A minibinder for an archaeal glutaredoxin domain

Let's begin with an isoleucine. It sits on a strand of our target, a glutaredoxin domain-containing protein from Candidatus Pacearchaeota, and it offers a binder both a backbone to hydrogen bond with and a greasy side chain to cover. Our binder is a miniprotein of 66 residues. Every structure and every change in binding here comes from computation, with nothing measured.

Here is the target: MKIALYSIPNCIHAEAFKIFLKKNNLPHKEIKINNENIHELRKLSFQDKISILKVTKSHGITIFTGFNEYSLNLNIIEHIKKYNPKIRT

And here is the starting binder: MLTVNVDGDDWTFPAEGMSPESLAREFVRQYRRRRNTDDPREIRRALGSFLAAARIYREAMAEAAQ

This is the structural model for those sequences.
């Protein structure tokens, strides 16, 4: 499982993603969205304050547009629990 | 396979072999049905988030093909 954070500067969603990943000891790559990349993403998304988390698993890619802890827990934490029967809370 | 989380919901597509236009149309169709809405402003906002995610997916697939 590989995790990449596409972060926009001064974005609360990006900070929330980082806090979630750090709290759960999940390493990730950060890809900062610069002005050249931002124009197209800004036009496609609501406001310039949404960041994106890409989670790559062997069977597919899941992309989160904005921070949602419930969805992240289902996609990431429950996946980890399934592959490690010793539960960490 | 592509799953995009928009507004807390997962939207899943086979993606392979689908044009950007086909993906956009399929997302809008699923959104209207699942959210039971025809509000164009709500749909346009959600579509924008989806298209940003689809762009990132295509860039990832292009890098893997190098």
């Amino acid at each position: 499982m590989k995790i990449a954070l596409y972060s926009i500067p001064n974005c609360i969603h990006a900070e929330a993603f980082k806090i979630f990943l750090k709290k759960n000891n999940l390493p990730h790559k950060e890809i900062k969205i610069n002005n050249e990349n931002i124009h197209e993403l800004r036009k496609l998304s609501f406001q310039d304050k949404i960041s994106i988390l890409k989670v790559t698993k062997s069977h597919g890619i899941t992309i989160f547009t904005g921070f949602n802890e419930y969805s992240l827990n289902l996609n990431i934490i429950e996946h980890i629990k399934k592959y490690n029967p010793k539960i960490r809370t | 396979m592509l799953t995009v989380n928009v507004d807390g919901d997962d939207w899943t597509f086979p993606a392979e072999g689908m044009s950007p236009e086909s993906l956009a149309r399929e997302f809008v169709r699923q959104y209207r049905r699942r959210r039971n809405t025809d509000d164009p402003r709500e749909i346009r906002r959600a579509l924008g988030s989806f298209l940003a995610a689809a762009r990132i997916y295509r860039e990832a697939m292009a890098e893997a093909a190098q």

That isoleucine is the target's I63. The binder's first strand runs alongside it, with M1, T3 and N5 making backbone hydrogen bonds to the target's I61, I63 and T65. The binder's L2 leans on I63, as do A53 and I56 from its second helix. Each variant is compared with the best design so far, which I'll call the parent, and every mutation is in the binder.

We start with V4I, in the first strand, and G48E, in the second helix. This variant shows sharply reduced predicted binding to the target. In the parent, V4 only grazes the target's I63 and T65, and G48 grazes its L44 and S45. The variant cannot be placed reliably on the target, so we have no new contacts to read. Both mutations add bulk and may crowd the interface, but we can't separate them.

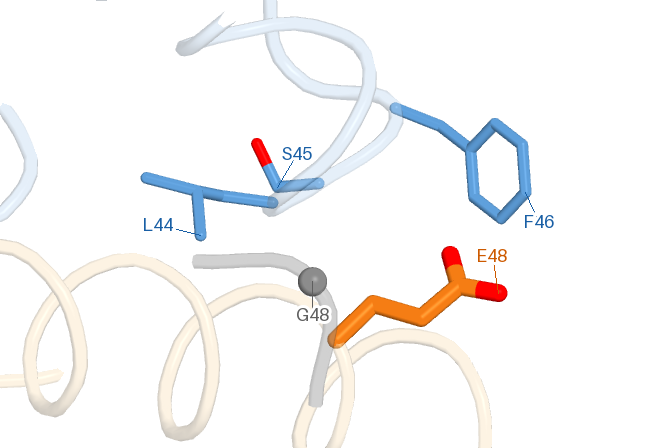
G48E near the target's L44, S45 and F46, with the old side chain in gray, the new one in orange and target residues in blue. These views use one predicted model apiece and draw its polar contacts as dashes; the description keeps to bonds found in a majority of the models.

In the V4Y and Y57F variant, predicted recognition of the target is far poorer. Again no dependable binding arrangement emerges. Y57, on the second helix, rests against the target's I61, and phenylalanine keeps the ring while dropping the hydroxyl. Tyrosine for valine is the more drastic change, so I suspect limited room at position 4, though neither mutation is tried alone.

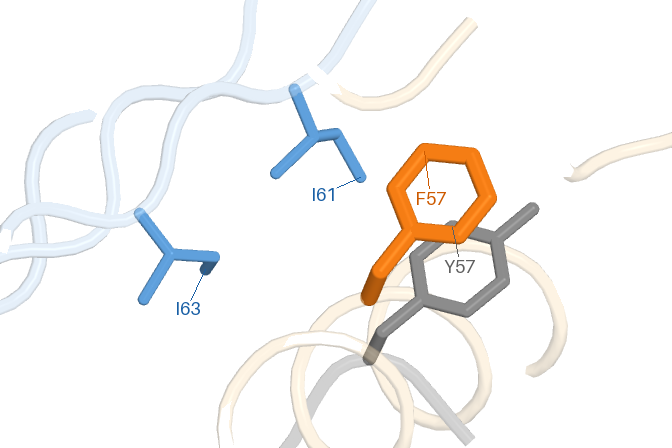
Y57F beside the target's I61 and I63.

Next come N5S and A52D, which together probably lower affinity a great deal, according to the model. The parent's N5 pairs with the target's strand, lies against F64 and hydrogen bonds to S71. A52, on the helix, skims the target's L41, L44 and I52. The variant's position is too uncertain to interpret. Serine may be too short for asparagine's job, and aspartate would bring a charge to an oily surface.

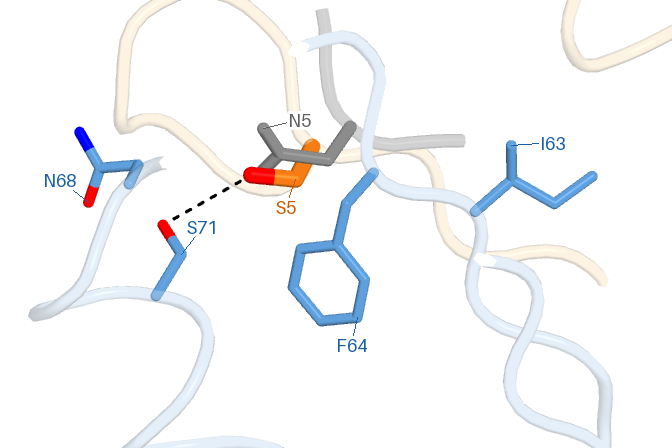
N5S with the target's I63, F64, N68 and S71.

Now take S49L and R55E, both on the second helix. This variant shows improved predicted binding. S49 rests only on the target's T65, whereas leucine also reaches L44 and I50, a natural fit for a nonpolar side chain. R55 gives up a salt bridge with the target's E40. The glutamate replacing it lies against I38 and H39 and hydrogen bonds to the backbone of H39 and E40, despite the like charge nearby. The binder's L51 and A52 also settle against E40, and its I56 against I38. The leucine is an appealing explanation, but the credit belongs to the pair, and both go into the new parent.

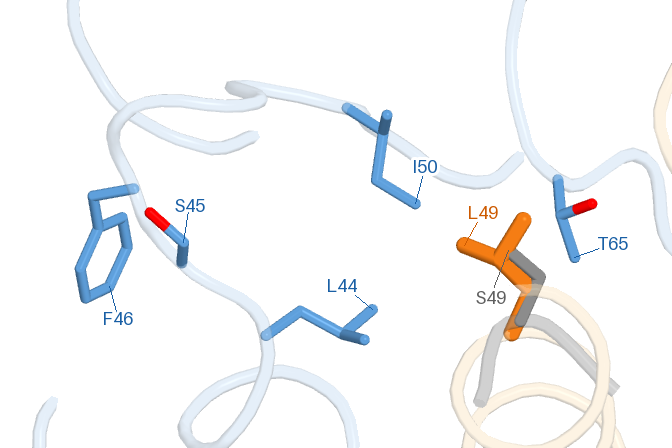
S49L among the target's L44, S45, F46, I50 and T65.

With W11Y in the second strand and Q30R in the first helix, predicted recognition of the target is better. Neither position makes a lasting contact with the target, before or after, so the contacts don't explain this. We carry both forward. In this new parent, E55 no longer holds a steady contact, and the binder's R45 forms a salt bridge with the target's D48.

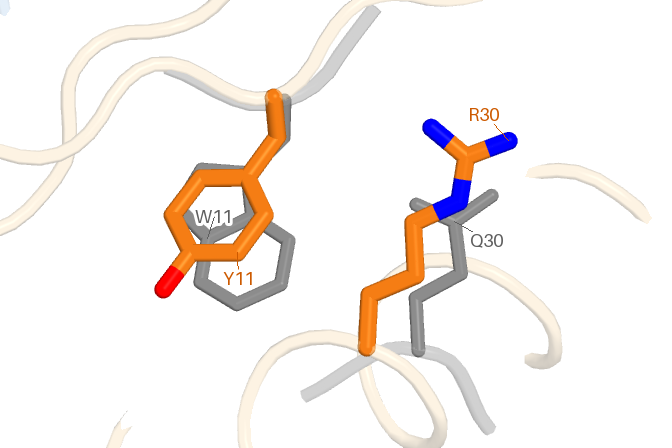
W11Y and Q30R, with no target residue close enough to be drawn.

Per the model, L2F with A53G probably lowers affinity. Both original residues lean on the target's I63. Phenylalanine at position 2 merely brushes I61, glycine at 53 has only faint contact with I52, I63 and T65, and the binder's M1 loses its backbone hydrogen bond to I61. My reading is that I63 is less well covered and the end of the strand pairing loosens.

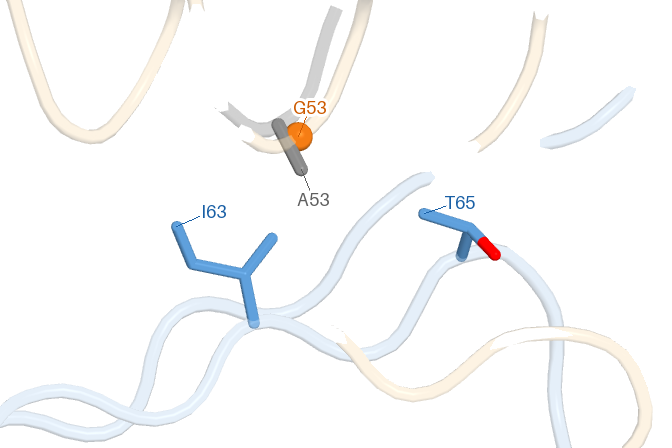
A53G next to the target's I63 and T65.

The G48K and A53R variant shows greatly reduced predicted binding. G48 has no steady contact in this parent, while A53 tucks its methyl group against the target's I63. With the mutations, the model finds no trustworthy arrangement. A long, charged arginine seems ill suited to that close, nonpolar spot, and the lysine may add to the crowding.

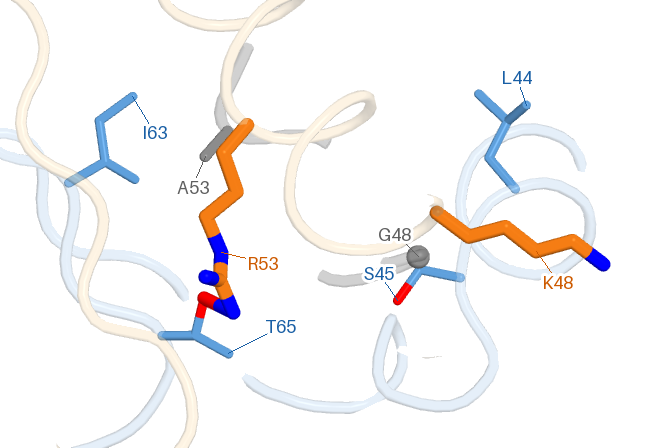
A53R and G48K with the target's L44, S45, I63 and T65.

In the variant with E55R and R58K, both on the second helix, predicted recognition is poorer. Position 58 stays out of contact. Arginine at 55 regains its salt bridge with the target's E40, and the binder's L51 meets the target's L44, but the bridge from R45 to the target's D48 disappears. So adding a salt bridge need not help, perhaps because another is lost in exchange.

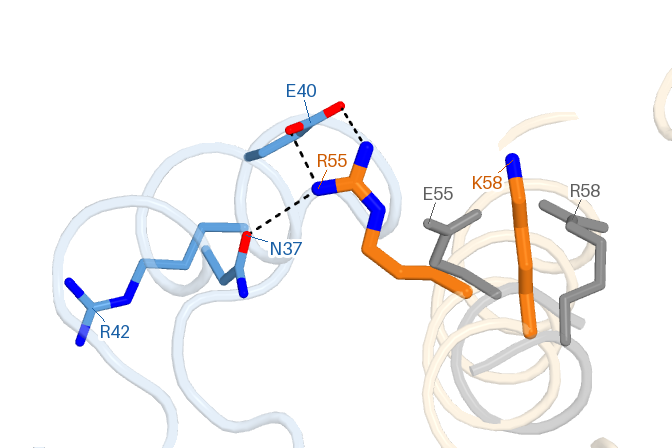
E55R and R58K with the target's N37, E40 and R42.

The model suggests that R45E with E59K, reversing two charges on that helix, lowers affinity. Glutamate at 45 cannot pair with the target's acidic D48 and only grazes Q47. Lysine at 59, where there was no steady contact, just brushes the target's E40. The binder's R44 and L51 gain contacts with the target's F46 and L44, apparently too little to make up for the missing bridge.

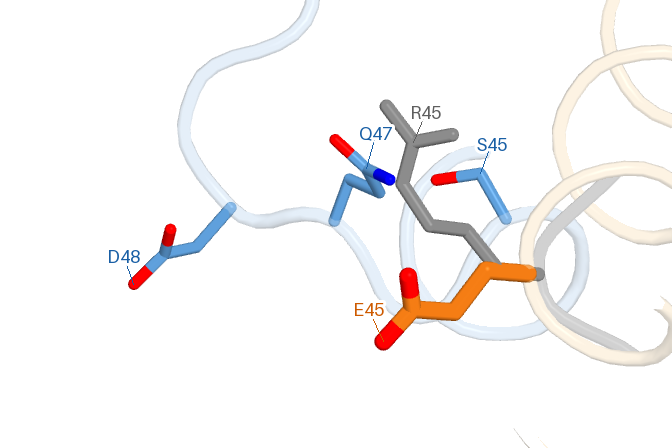
R45E near the target's S45, Q47 and D48.

The E55D and Y57D variant shows a large drop in predicted binding. Aspartate at 55 actually gains contact, lying against the target's E40 and hydrogen bonding to its backbone. At 57, the ring that covered the target's I61 gives way to a short acid that hardly reaches I61 or I63. Losing that nonpolar cover is the likelier cause, although the mutations aren't separated.

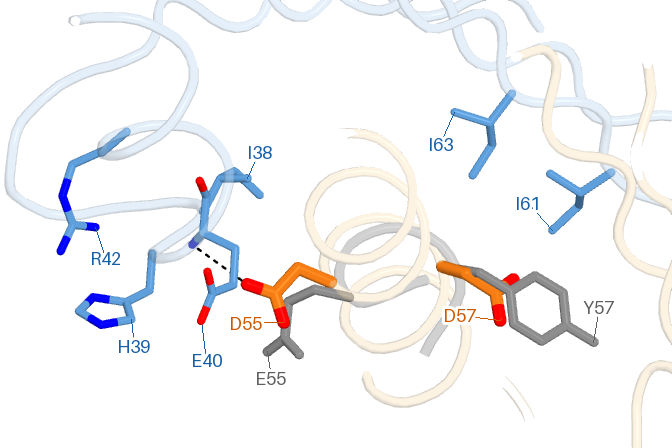
E55D and Y57D with the target's I38, H39, E40, R42, I61 and I63.

With R30M and E55R, predicted recognition is poorer. Position 30 remains away from the target. Arginine at 55 bridges to the target's E40 and hydrogen bonds to N37, and once more the binder's R45 loses D48. We have seen this trade before, though the methionine could also matter indirectly.

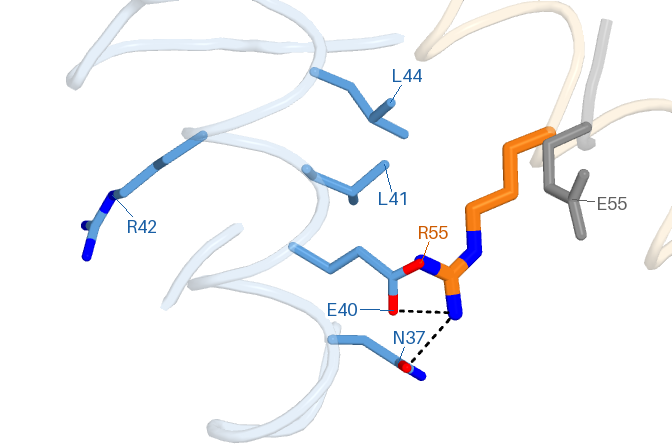
E55R with the target's N37, E40, L41, R42 and L44.

Per the model, L49T with A60V, both on the second helix, probably lowers affinity severely. The parent's L49 covers the target's I50 and T65, and A60 lightly touches its K54 and I61. The variant has no reliable placement. Threonine shortens the reach at 49, and both new residues branch close to the backbone, which helices tend to disfavor.

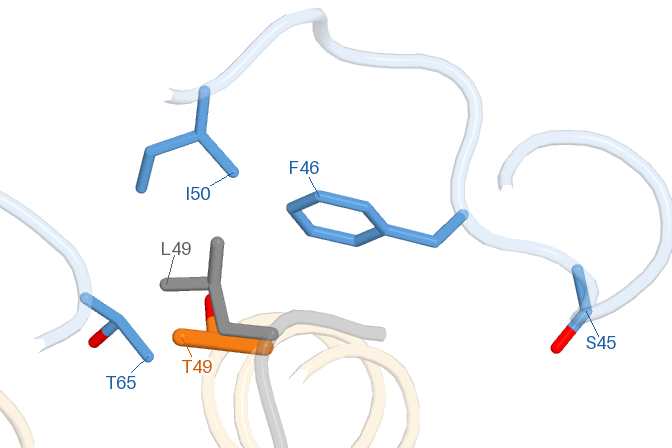
L49T with the target's S45, F46, I50 and T65.

The M1R and R45L variant shows reduced predicted binding. At the binder's tip, arginine keeps the hydrogen bond to the target's I61, as you would expect of a bond made by the backbone. Leucine at 45 forfeits the bridge to the target's D48 and only skims L44, which again points toward the positive charge there.

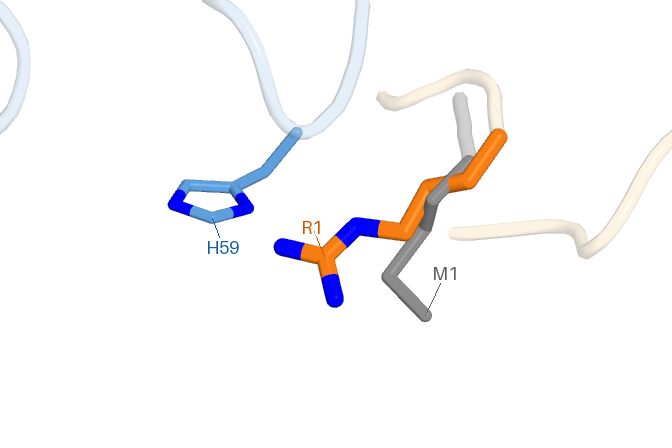
M1R beside the target's H59.

In the A60V and M61P variant, predicted recognition is poorer. These contacts are all slight: position 60 keeps the target's K54 but loses I61, and position 61 shifts from I61 to Y6. Proline may disturb the end of the helix. Notice that A60V costs less here than it did alongside L49T, which hints that the threonine contributed to that larger loss.

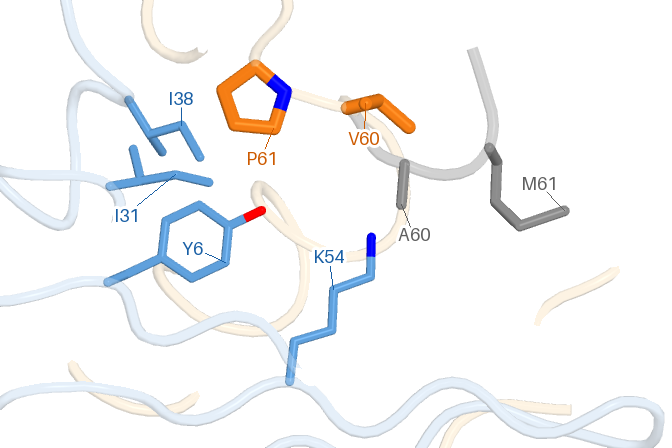
M61P and A60V with the target's Y6, I31, I38 and K54, the old binder laid onto the new pose.

According to the model, L49R with E55R probably leaves affinity about the same. Arginine at 49 still lies against the target's I50 and T65, presumably using its hydrocarbon stem, and adds a salt bridge to D48. Arginine at 55 bridges to the target's E40 and rests on I38, while the binder's I56 picks up L41. The new link to D48 may offset a cost of E55R. With no clear gain, we keep the parent.

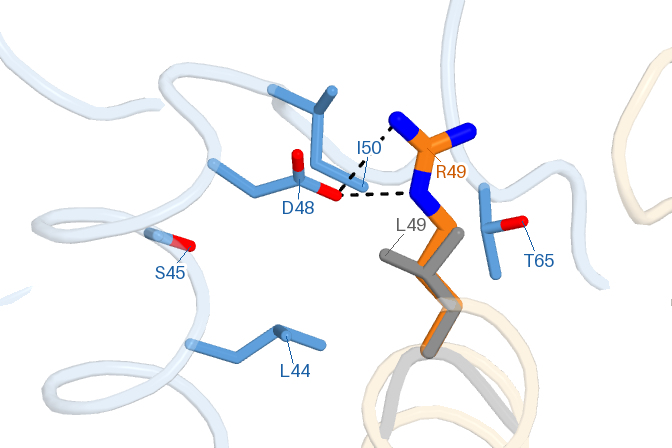
L49R with the target's L44, S45, D48, I50 and T65.

The R45Y and A53I variant shows much weaker predicted binding. Tyrosine at 45 trades the salt bridge for glancing contact with the target's D48 and I50. Isoleucine at 53 touches the target's T65 as well as I63, but the binder's I56 loses I63, and its G8 loses a backbone hydrogen bond to the target's S71. The larger side chain may be propping the helix away from the strand.

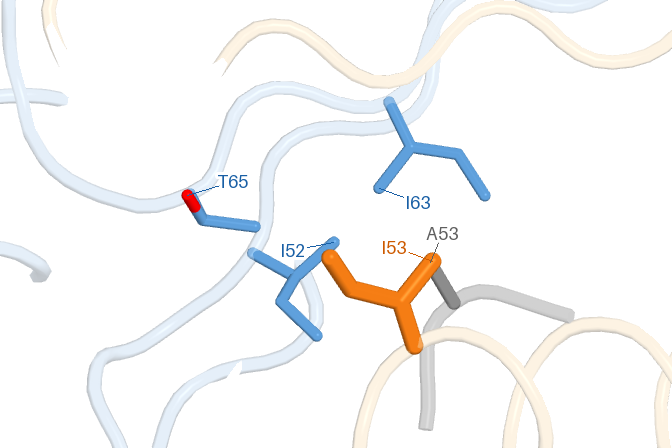
A53I against the target's I52, I63 and T65.

The best design, then, carries S49L, R55E, W11Y and Q30R. It is predicted to bind far better than the starting binder, and its interface is modelled with confidence.

Here is its sequence: MLTVNVDGDDYTFPAEGMSPESLAREFVRRYRRRRNTDDPREIRRALGLFLAAAEIYREAMAEAAQ

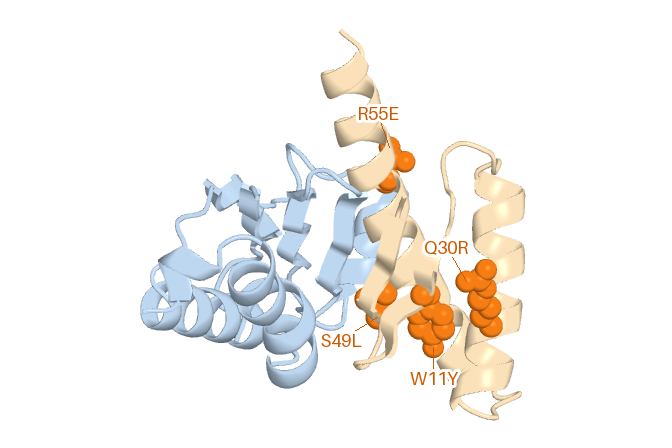
The whole final complex, with the target in pale blue, the binder in pale orange and the side chains that differ from the start as orange spheres.

So what does this target want? Remembering that the mutations all came in pairs, the predictions favor a strand that pairs with the target from I61 to T65 through binder positions 1, 3 and 5, with asparagine at 5 and the backbone of G8 reaching S71. Over that strand they favor closely fitted nonpolar side chains: leucine at 2 and a small alanine at 53 on I63, isoleucine at 56 on Y6, I52 and I63, and tyrosine at 57 on I61. Position 49 does best with a side chain long enough to cover I50 and T65, and position 45 with an arginine for D48.

The predictions argue against extra bulk at binder positions 4, 48 and 53, acids at 52 and 57 facing the oily surface, and valine or proline near the helix end. They also give no reward for restoring the salt bridge from position 55 to the target's E40, and the designs that rank best keep a positive charge paired with D48.